Interviewer: The target is a GAF domain-containing protein, with this sequence: MSMAADIVTLELIAAVHQVTEVDQTTYDHLVHRLQNQVAHFDWVGIYLLDSLNEYDLKASSGDQMPESIARKAILQVPITSSCEEVLGRITVTSKTAIAFDESDYTSLEALAYEIGKKVEQSLKNHQ

The starting minibinder is: NEFKEELAEILEEIKNGAPALIVLEEEGEGKYKVTISFLKNFSEGKEISLELTEAIIKEHFLR

This is the structural model for those sequences.
């Protein structure tokens, strides 16, 4: 059993709550903590949709996107607004095909929800 | 054809942020069997299996 993703994401949710806006330093912190502390999270990326409705990679826990597919599993969850509009996504990869379980999914979904609230608020503040 | 239309719908669901588990199995140089399990309303038997190239996987799942 890896370090439990629900414990790690609770700490990260608290960090997200402490900032007025989720800035680049916060995105970098999130992806690196997830990758470093959850053993089967081999790469973590956080994406936001841009003005052209295309995903823009805001932070990743390693080098740029892997040049070859040495990954066996990918788990994605949406970052959503309070109205369930998609604002972005969190993507996690593992080199092990059977790595992810329901706890991984629900933990990432909870973190993505909290990020979405901050992103939505930031968009309203900068109108 | 119907296969291309089904593929496009699946990839659109992924792009629209559907929570998903995607499992990749290498089948040969540059080709992968891709199994997609959509996780909203987590239901048994709702897996989709596709043969995709590395470029398509990068574009739609890792880009």
């Amino acid at each position: 059993m890896s370090m439990a993703a629900d414990i790690v994401t609770l700490e990260l949710i608290a960090a997200v709550h402490q900032v007025t806006e989720v800035d680049q330093t916060t995105y970098d912190h999130l992806v690196h903590r997830l990758q470093n502390q959850v053993a089967h999270f081999d790469w973590v990326g956080i994406y936001l949709l841009d003005s052209l409705n295309e995903y823009d990679l805001k932070a990743s826990s390693g080098d740029q996107m892997p040049e070859s597919i040495a990954r066996k599993a990918i788990l994605q969850v949406p970052i959503t607004s309070s109205c369930e509009e998609v604002l972005g996504r969190i993507t996690v990869t593992s080199k092990t095909a059977i790595a992810f379980d329901e706890s991984d999914y629900t933990s990432l979904e909870a973190l993505a929800y909290e990020i979405g609230k901050k992103v939505e608020q930031s968009l309203k503040n900068h109108q | 054809n119907e296969f291309k239309e089904e593929l496009a719908e699946i990839l659109e669901e992924i792009k629209n942020g559907a929570p998903a588990l995607i499992v990749l199995e290498e089948e040969g140089e540059g080709k992968y069997k891709v199994t997609i399990s959509f996780l909203k309303n987590f239901s048994e038997g709702k897996e989709i299996s596709l043969e995709l190239t590395e470029a398509i996987i990068k574009e739609h799942f890792l880009r």

Designer: Every structure and every change in binding discussed here is a computed prediction, not a measurement.

Interviewer: The first candidate is p.Ile14Thr, in the binder's first helix, where the isoleucine's backbone hydrogen-bonds to target Gln76. How does it fare?

Designer: It underperforms the starting design in silico, so the start remains our working design. The backbone bond survives, leaving the contacts no help in explaining the loss. Threonine may simply support the helix less well.

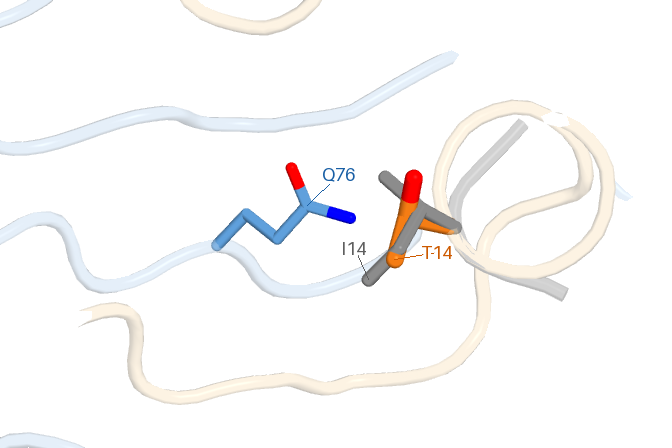
The edit p.Ile14Thr beside target Gln76, with the old side chain gray, the new one orange and the target residue blue. Dashes in these pictures mark polar contacts in a single prediction; some don't hold up in repeat predictions, and the text doesn't count them.

Interviewer: What about p.Leu21Glu/p.Leu62Met? Leu21 rests against target Phe100, while Leu62 touches target Met65 and Ile74 and makes a backbone bond to Tyr47.

Designer: The pair underperforms in silico. Glu21 still meets Phe100, but Met62 trades the leucine's contacts for target Ile69. A charge against a nonpolar ring could be costly, though either edit may be responsible.

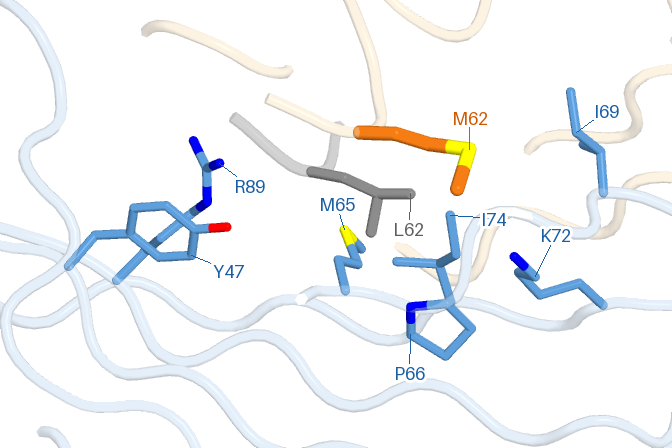
The edit p.Leu62Met among target Tyr47, Met65, Ile69 and Ile74.

Interviewer: Binder Tyr32 leans on target Ile69 and hydrogen-bonds to its backbone. What does p.Tyr32Phe do?

Designer: Predicted binding is about level, and tyrosine stays. Phenylalanine keeps the packing without the hydrogen bond, which suggests the hydroxyl adds little.

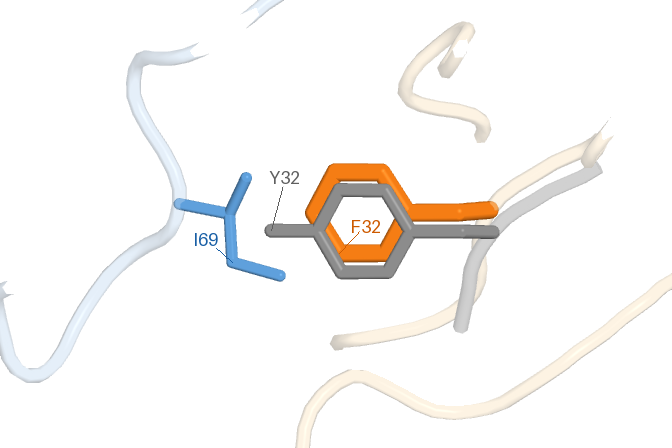
The edit p.Tyr32Phe beside target Ile69.

Interviewer: And p.Ala20Val/p.Lys31Gly/p.Tyr32Thr? Ala20 pairs backbone to backbone with target Gln76, Lys31 has no lasting target contact, and Tyr32 meets Ile69.

Designer: It roughly ties in silico and is not kept. Val20 preserves the pairing, Gly31 makes no steady contact, and Thr32 lets go of Ile69. Binder Leu21 gains target Leu75, so gains may offset losses.

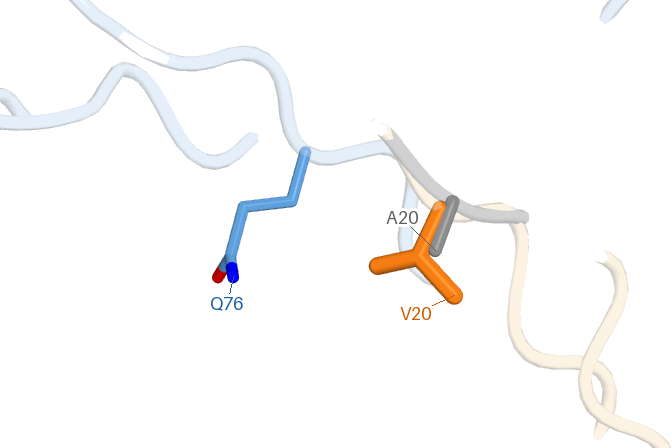
The edit p.Ala20Val beside target Gln76.

Interviewer: In p.Glu29Pro/p.Phe42Trp, both original residues sit in loops without a steady hold on the target. What happens?

Designer: This candidate outperforms in silico and becomes the working design. Trp42 lies against target Phe100, Asp101, Glu102 and Tyr105, while Pro29 has no lasting contact. The broad indole probably covers a partly aromatic patch that phenylalanine fails to hold, although proline could contribute by stiffening its loop.

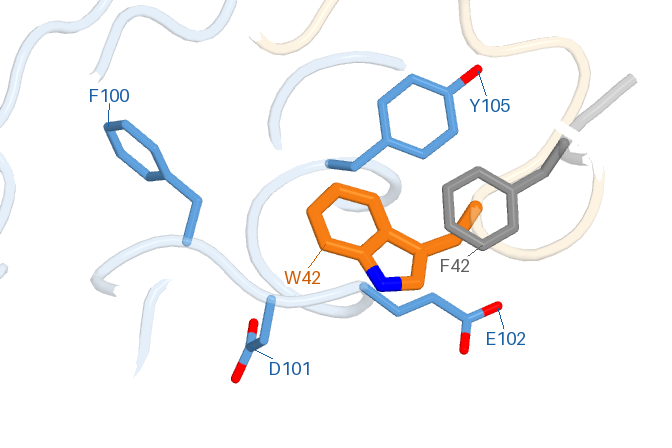
The edit p.Phe42Trp by target Phe100, Asp101, Glu102 and Tyr105, with the old binder overlaid on the new pose.

Interviewer: What if p.Trp42His alone changes the residue on that patch?

Designer: Histidine underperforms in silico, so tryptophan stays. The smaller, more polar ring keeps no stable target contact, supporting the idea that the tryptophan's large surface matters.

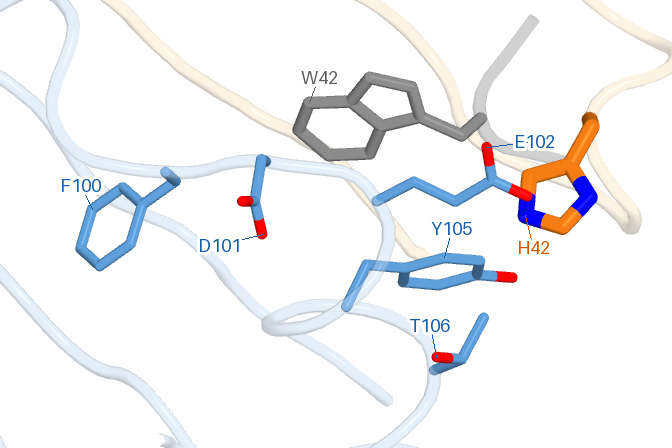
The edit p.Trp42His near target Phe100, Asp101, Glu102 and Tyr105.

Interviewer: Next is p.Gly17Ile/p.Ala20His/p.Tyr32Phe. Loop residue Gly17 grazes target Tyr55, Gln76, Val77 and Pro78, Ala20 pairs with Gln76, and Tyr32 touches Ile69.

Designer: It underperforms by a wide margin in silico. Ile17 reaches target Pro78 and Val86, His20 adds packing and a hydrogen bond to Gln76, and Phe32 keeps Ile69. However, binder Ile14 and Ala18 lose their backbone bonds to Gln76, and binder Ile22 loses its packing against target Ile74. Added bulk may distort the loop and adjoining strand, but no edit is isolated.

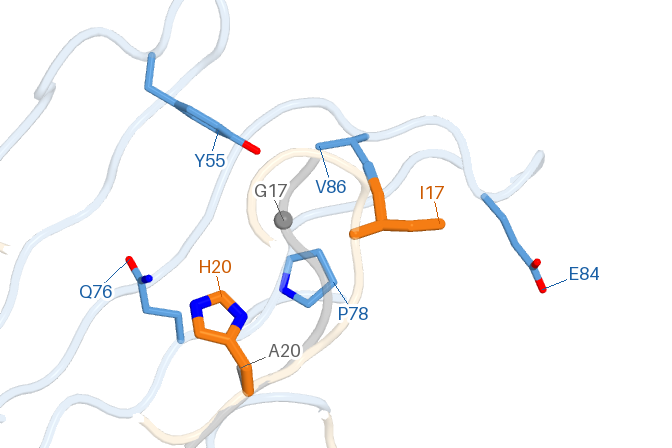
The edits p.Gly17Ile/p.Ala20His among target Tyr55, Gln76, Pro78 and Val86.

Interviewer: How about p.Ala20Arg/p.Arg63Thr? Ala20 has its Gln76 pairing, and the terminal Arg63 bonds through its backbone to target Arg89.

Designer: In silico, it underperforms. Arg20 adds contacts with Gln76, and Thr63 touches target Tyr47 and bonds to Gln76, Arg89 and Thr91. Yet Arg20 also sits near the positive Arg89, and binder Ile22 again loses its packing. Either could outweigh the gains.

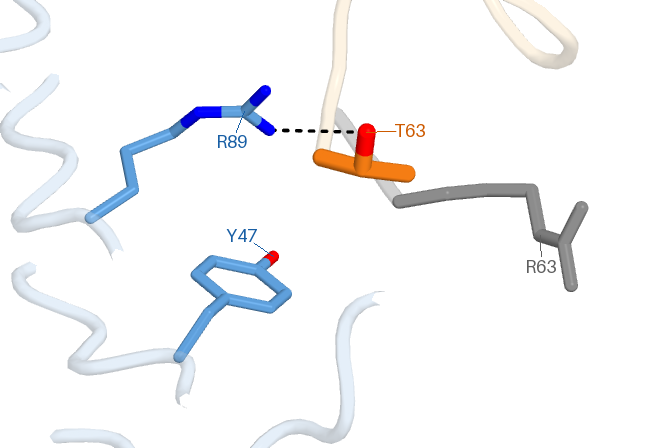
The edit p.Arg63Thr beside target Tyr47 and Arg89.

Interviewer: In p.Ile10Val/p.Leu39Met, Ile10 has no steady target partner, and Leu39, on the second strand, touches target Tyr105. What is the result?

Designer: Predicted binding is essentially unchanged, and neither edit is carried forward. Met39 still meets Tyr105, so a similar nonpolar side chain seems acceptable.

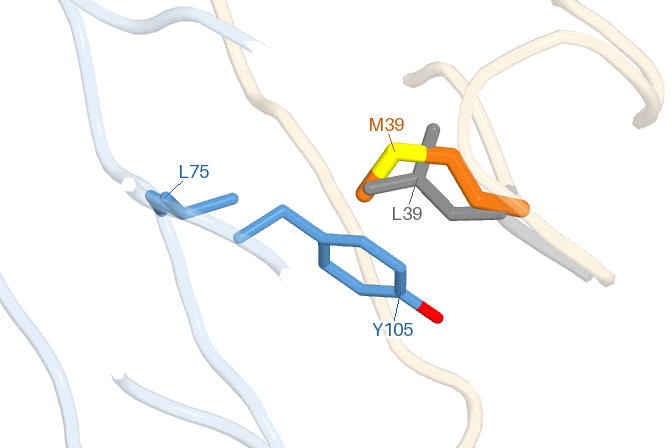
The edit p.Leu39Met near target Leu75 and Tyr105.

Interviewer: Phe61, in the binder's second helix, only brushes target Ile74, Arg89 and Thr91. What comes of p.Phe61Tyr?

Designer: Tyrosine underperforms in silico. It settles against target Ser68, Arg71 and Ile74 and bonds to the Arg71 backbone, but binder Lys58, Leu62 and Arg63 lose contacts with target Glu67, Ile74 and Arg89, respectively. Accommodating the hydroxyl may shift this end of the binder.

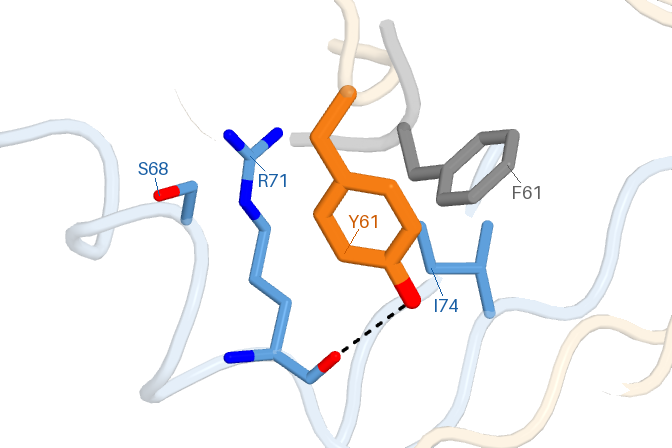
The edit p.Phe61Tyr by target Ser68, Arg71 and Ile74, with the old binder overlaid on the new pose.

Interviewer: And p.Glu54Tyr/p.Ile57Phe/p.Arg63Leu? Binder Glu54 and Ile57 both press against target Ile69, and Arg63 has its bond to Arg89.

Designer: This combination underperforms in silico. Leu63 finds target Tyr47, but Tyr54 merely skims target Glu67, Ser68 and Ile69, and Phe57 hardly reaches Ile74. The rings may fit poorly where the helix meets Ile69.

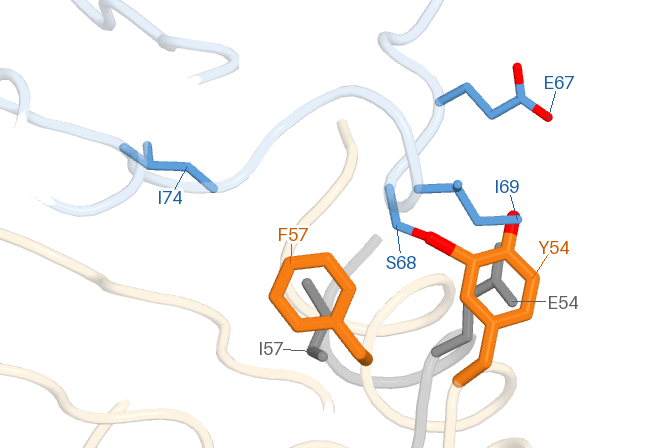
The edits p.Glu54Tyr/p.Ile57Phe near target Glu67, Ser68, Ile69 and Ile74.

Interviewer: Leu24, on the binder's first strand, pairs with the backbone of target Lys72. What does p.Leu24Asp do?

Designer: It underperforms heavily in silico. The pairing persists, but binder Glu54, Lys58 and Leu62 lose contacts with target Ile69, Glu67 and Ile74, respectively. Leucine probably supports a nonpolar junction of strand, helix and target, where a carboxylate is costly to bury.

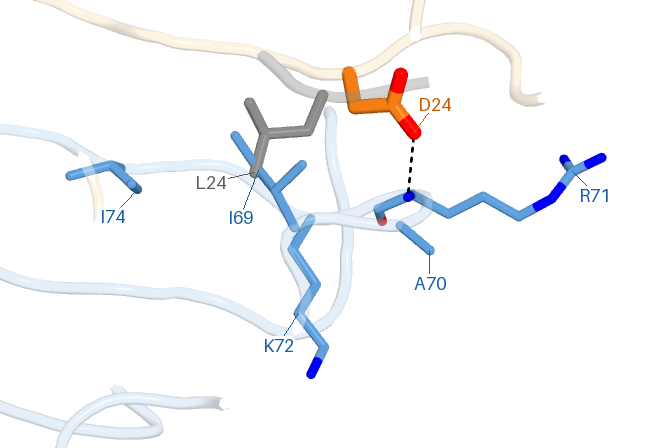
The edit p.Leu24Asp among target Ile69, Lys72 and Ile74.

Interviewer: Consider p.Lys4Leu/p.Asn41Ser/p.Lys58Ile. Lys4 lacks a steady contact, Asn41 grazes target Tyr105, and Lys58 touches target Ile69 and bonds to the Glu67 backbone.

Designer: The three together outperform in silico and enter the working design. Leu4 and Ser41 gain no contacts, while Ile58 keeps Ile69 without the Glu67 bond. Binder Leu24 now nestles against target Lys72, and binder Phe61 gains a backbone bond to Arg89. A nonpolar neighbor may suit Ile69 better, though this candidate cannot separate the edits.

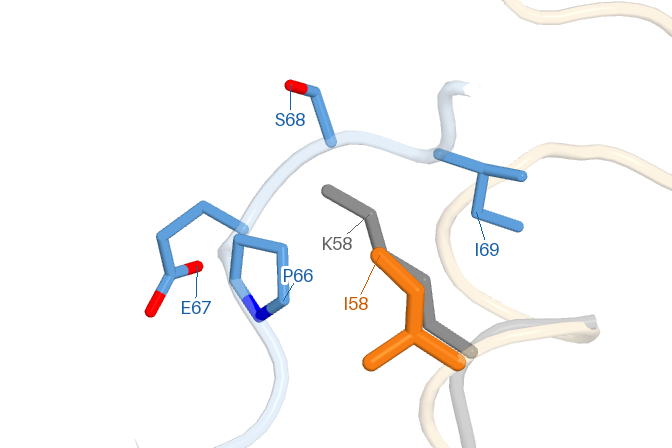
The edit p.Lys58Ile near target Glu67 and Ile69.

Interviewer: What does the lone reversal p.Ile58Lys do to that Ile69 contact?

Designer: It underperforms in silico, so isoleucine stays. Lysine touches Ile69 and regains Glu67, but binder Tyr32 and Glu54 lose bonds to the Ile69 backbone, and Phe61 loses its bond to Arg89. Isoleucine appears to help here, perhaps by seating the helix.

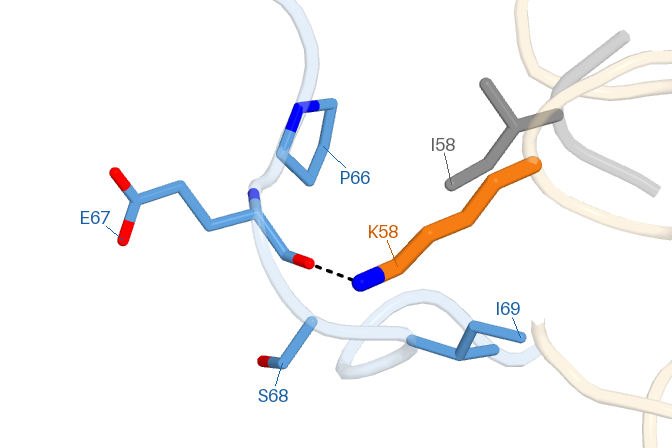
The edit p.Ile58Lys near target Glu67 and Ile69.

Interviewer: What about p.Gly28Lys/p.Leu39Met/p.Arg63Gln? Gly28 has no lasting contact, Leu39 meets target Tyr105, and Arg63 now just brushes target Tyr47, Tyr55 and Arg89.

Designer: That set underperforms in silico. Lys28 finds no partner, Met39 keeps Tyr105, and Gln63 remains marginal. Binder Phe61 loses its Arg89 bond, but the contacts offer no clear explanation.

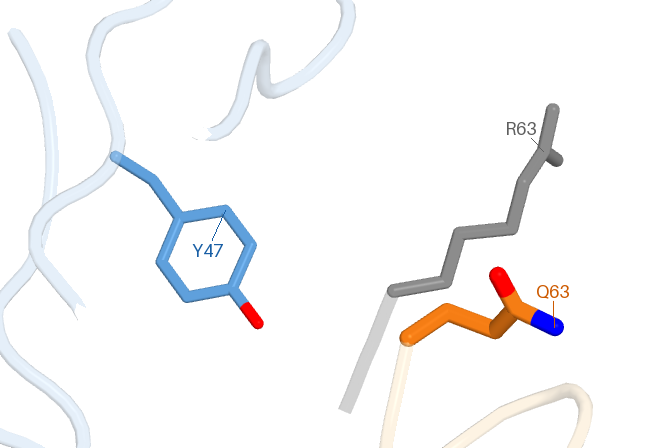
The edit p.Arg63Gln beside target Tyr47.

Interviewer: Binder Ala20 holds target Gln76 only through the backbone. How does p.Ala20Asn fare?

Designer: Asparagine outperforms in silico and joins the working design. It keeps the pairing and adds packing and a hydrogen bond to Gln76, although binder Ile14 and Ala18 lose their bonds there. Histidine and arginine make similar contacts in their candidates, so the difference may be that compact, neutral asparagine leaves binder Ile22 packed. Their companion edits cloud that comparison.

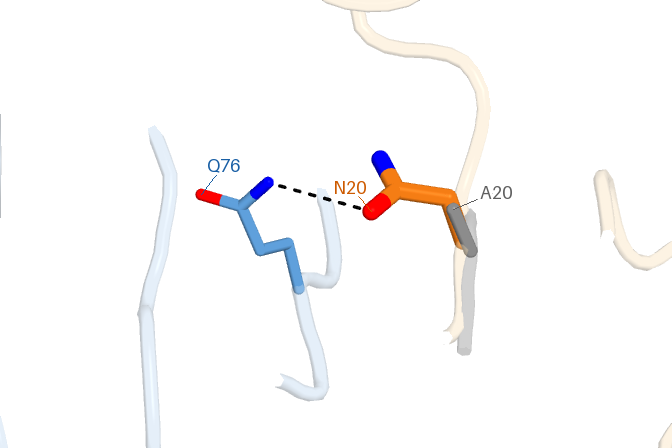
The edit p.Ala20Asn beside target Gln76.

Interviewer: And p.Asn20Ala/p.Glu47Ile/p.Arg63Gln? Asn20 grips Gln76, Glu47 has no steady contact, and Arg63 now makes a backbone bond to target Tyr47.

Designer: Against the working design, it underperforms in silico. Ala20 retains only the pairing, Ile47 has no partner, and Gln63 bonds to target Arg89 instead. Losing the asparagine's side-chain contacts is the likeliest cause.

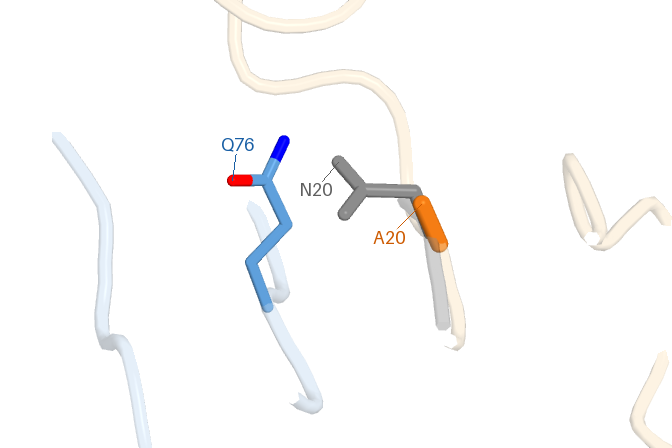
The edit p.Asn20Ala beside target Gln76.

Interviewer: How about p.Ile10Val/p.Ile58Lys/p.Arg63Gln? Ile10 has no lasting contact, Ile58 now only grazes target Ile69, and Arg63 bonds to Tyr47.

Designer: It comes out about even in silico and is not adopted. Gln63 keeps the backbone bond, and neither Val10 nor Lys58 holds the target. The advantage of Ile58 therefore seems to depend on context.

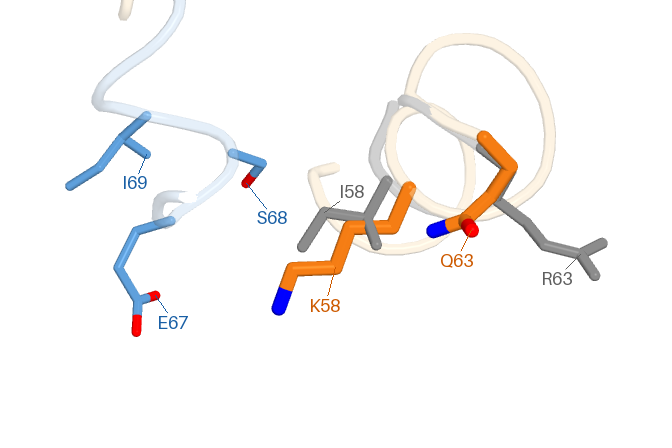
The edits p.Ile58Lys/p.Arg63Gln, with target Glu67, Ser68 and Ile69.

Interviewer: Which design comes out best overall?

Designer: The one carrying p.Lys4Leu/p.Ala20Asn/p.Glu29Pro/p.Asn41Ser/p.Phe42Trp/p.Lys58Ile. It far outperforms the start in silico, with a confidently predicted interface. Its sequence is: NEFLEELAEILEEIKNGAPNLIVLEEEGPGKYKVTISFLKSWSEGKEISLELTEAIIIEHFLR

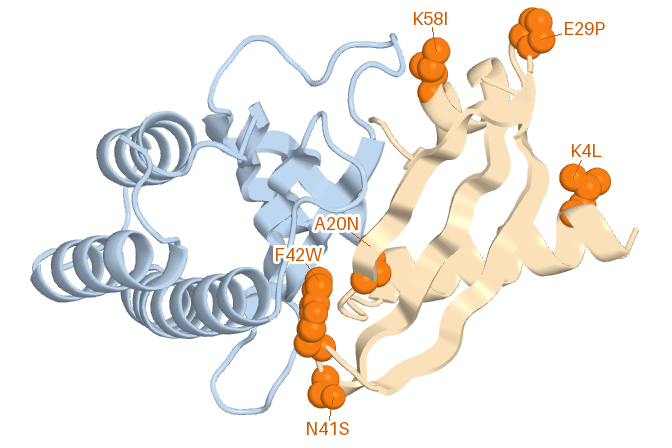
The final complex, with the target pale blue, the binder pale orange and side chains that differ from the start as orange spheres.

Interviewer: So what does this target want from a binder?

Designer: The predictions favor a strand whose positions 20, 22 and 24 pair with the backbones of target Gln76, Ile74 and Lys72, with asparagine at 20 and nonpolar side chains at 21, 22 and 24. They favor tryptophan at 42 over the target's Phe100 and Tyr105 patch, supported by binder Pro19 and Leu39. The second helix rests on target Ile69 through binder Glu54 and Ile57, with isoleucine at 58 helping in some settings. Binder Leu62 covers target Met65 and Ile69, and binder Lys15 forms a salt bridge with the target's Glu54.

They most clearly disfavor aspartate at binder position 24, and also threonine at 14, histidine at 42 and tyrosine at 61. Combined edits give more tentative warnings against charge at 21, bulk at 17 and 20, and aromatic rings at 54 and 57. Added contacts alone do not ensure better predicted binding, especially when neighboring residues lose their packing.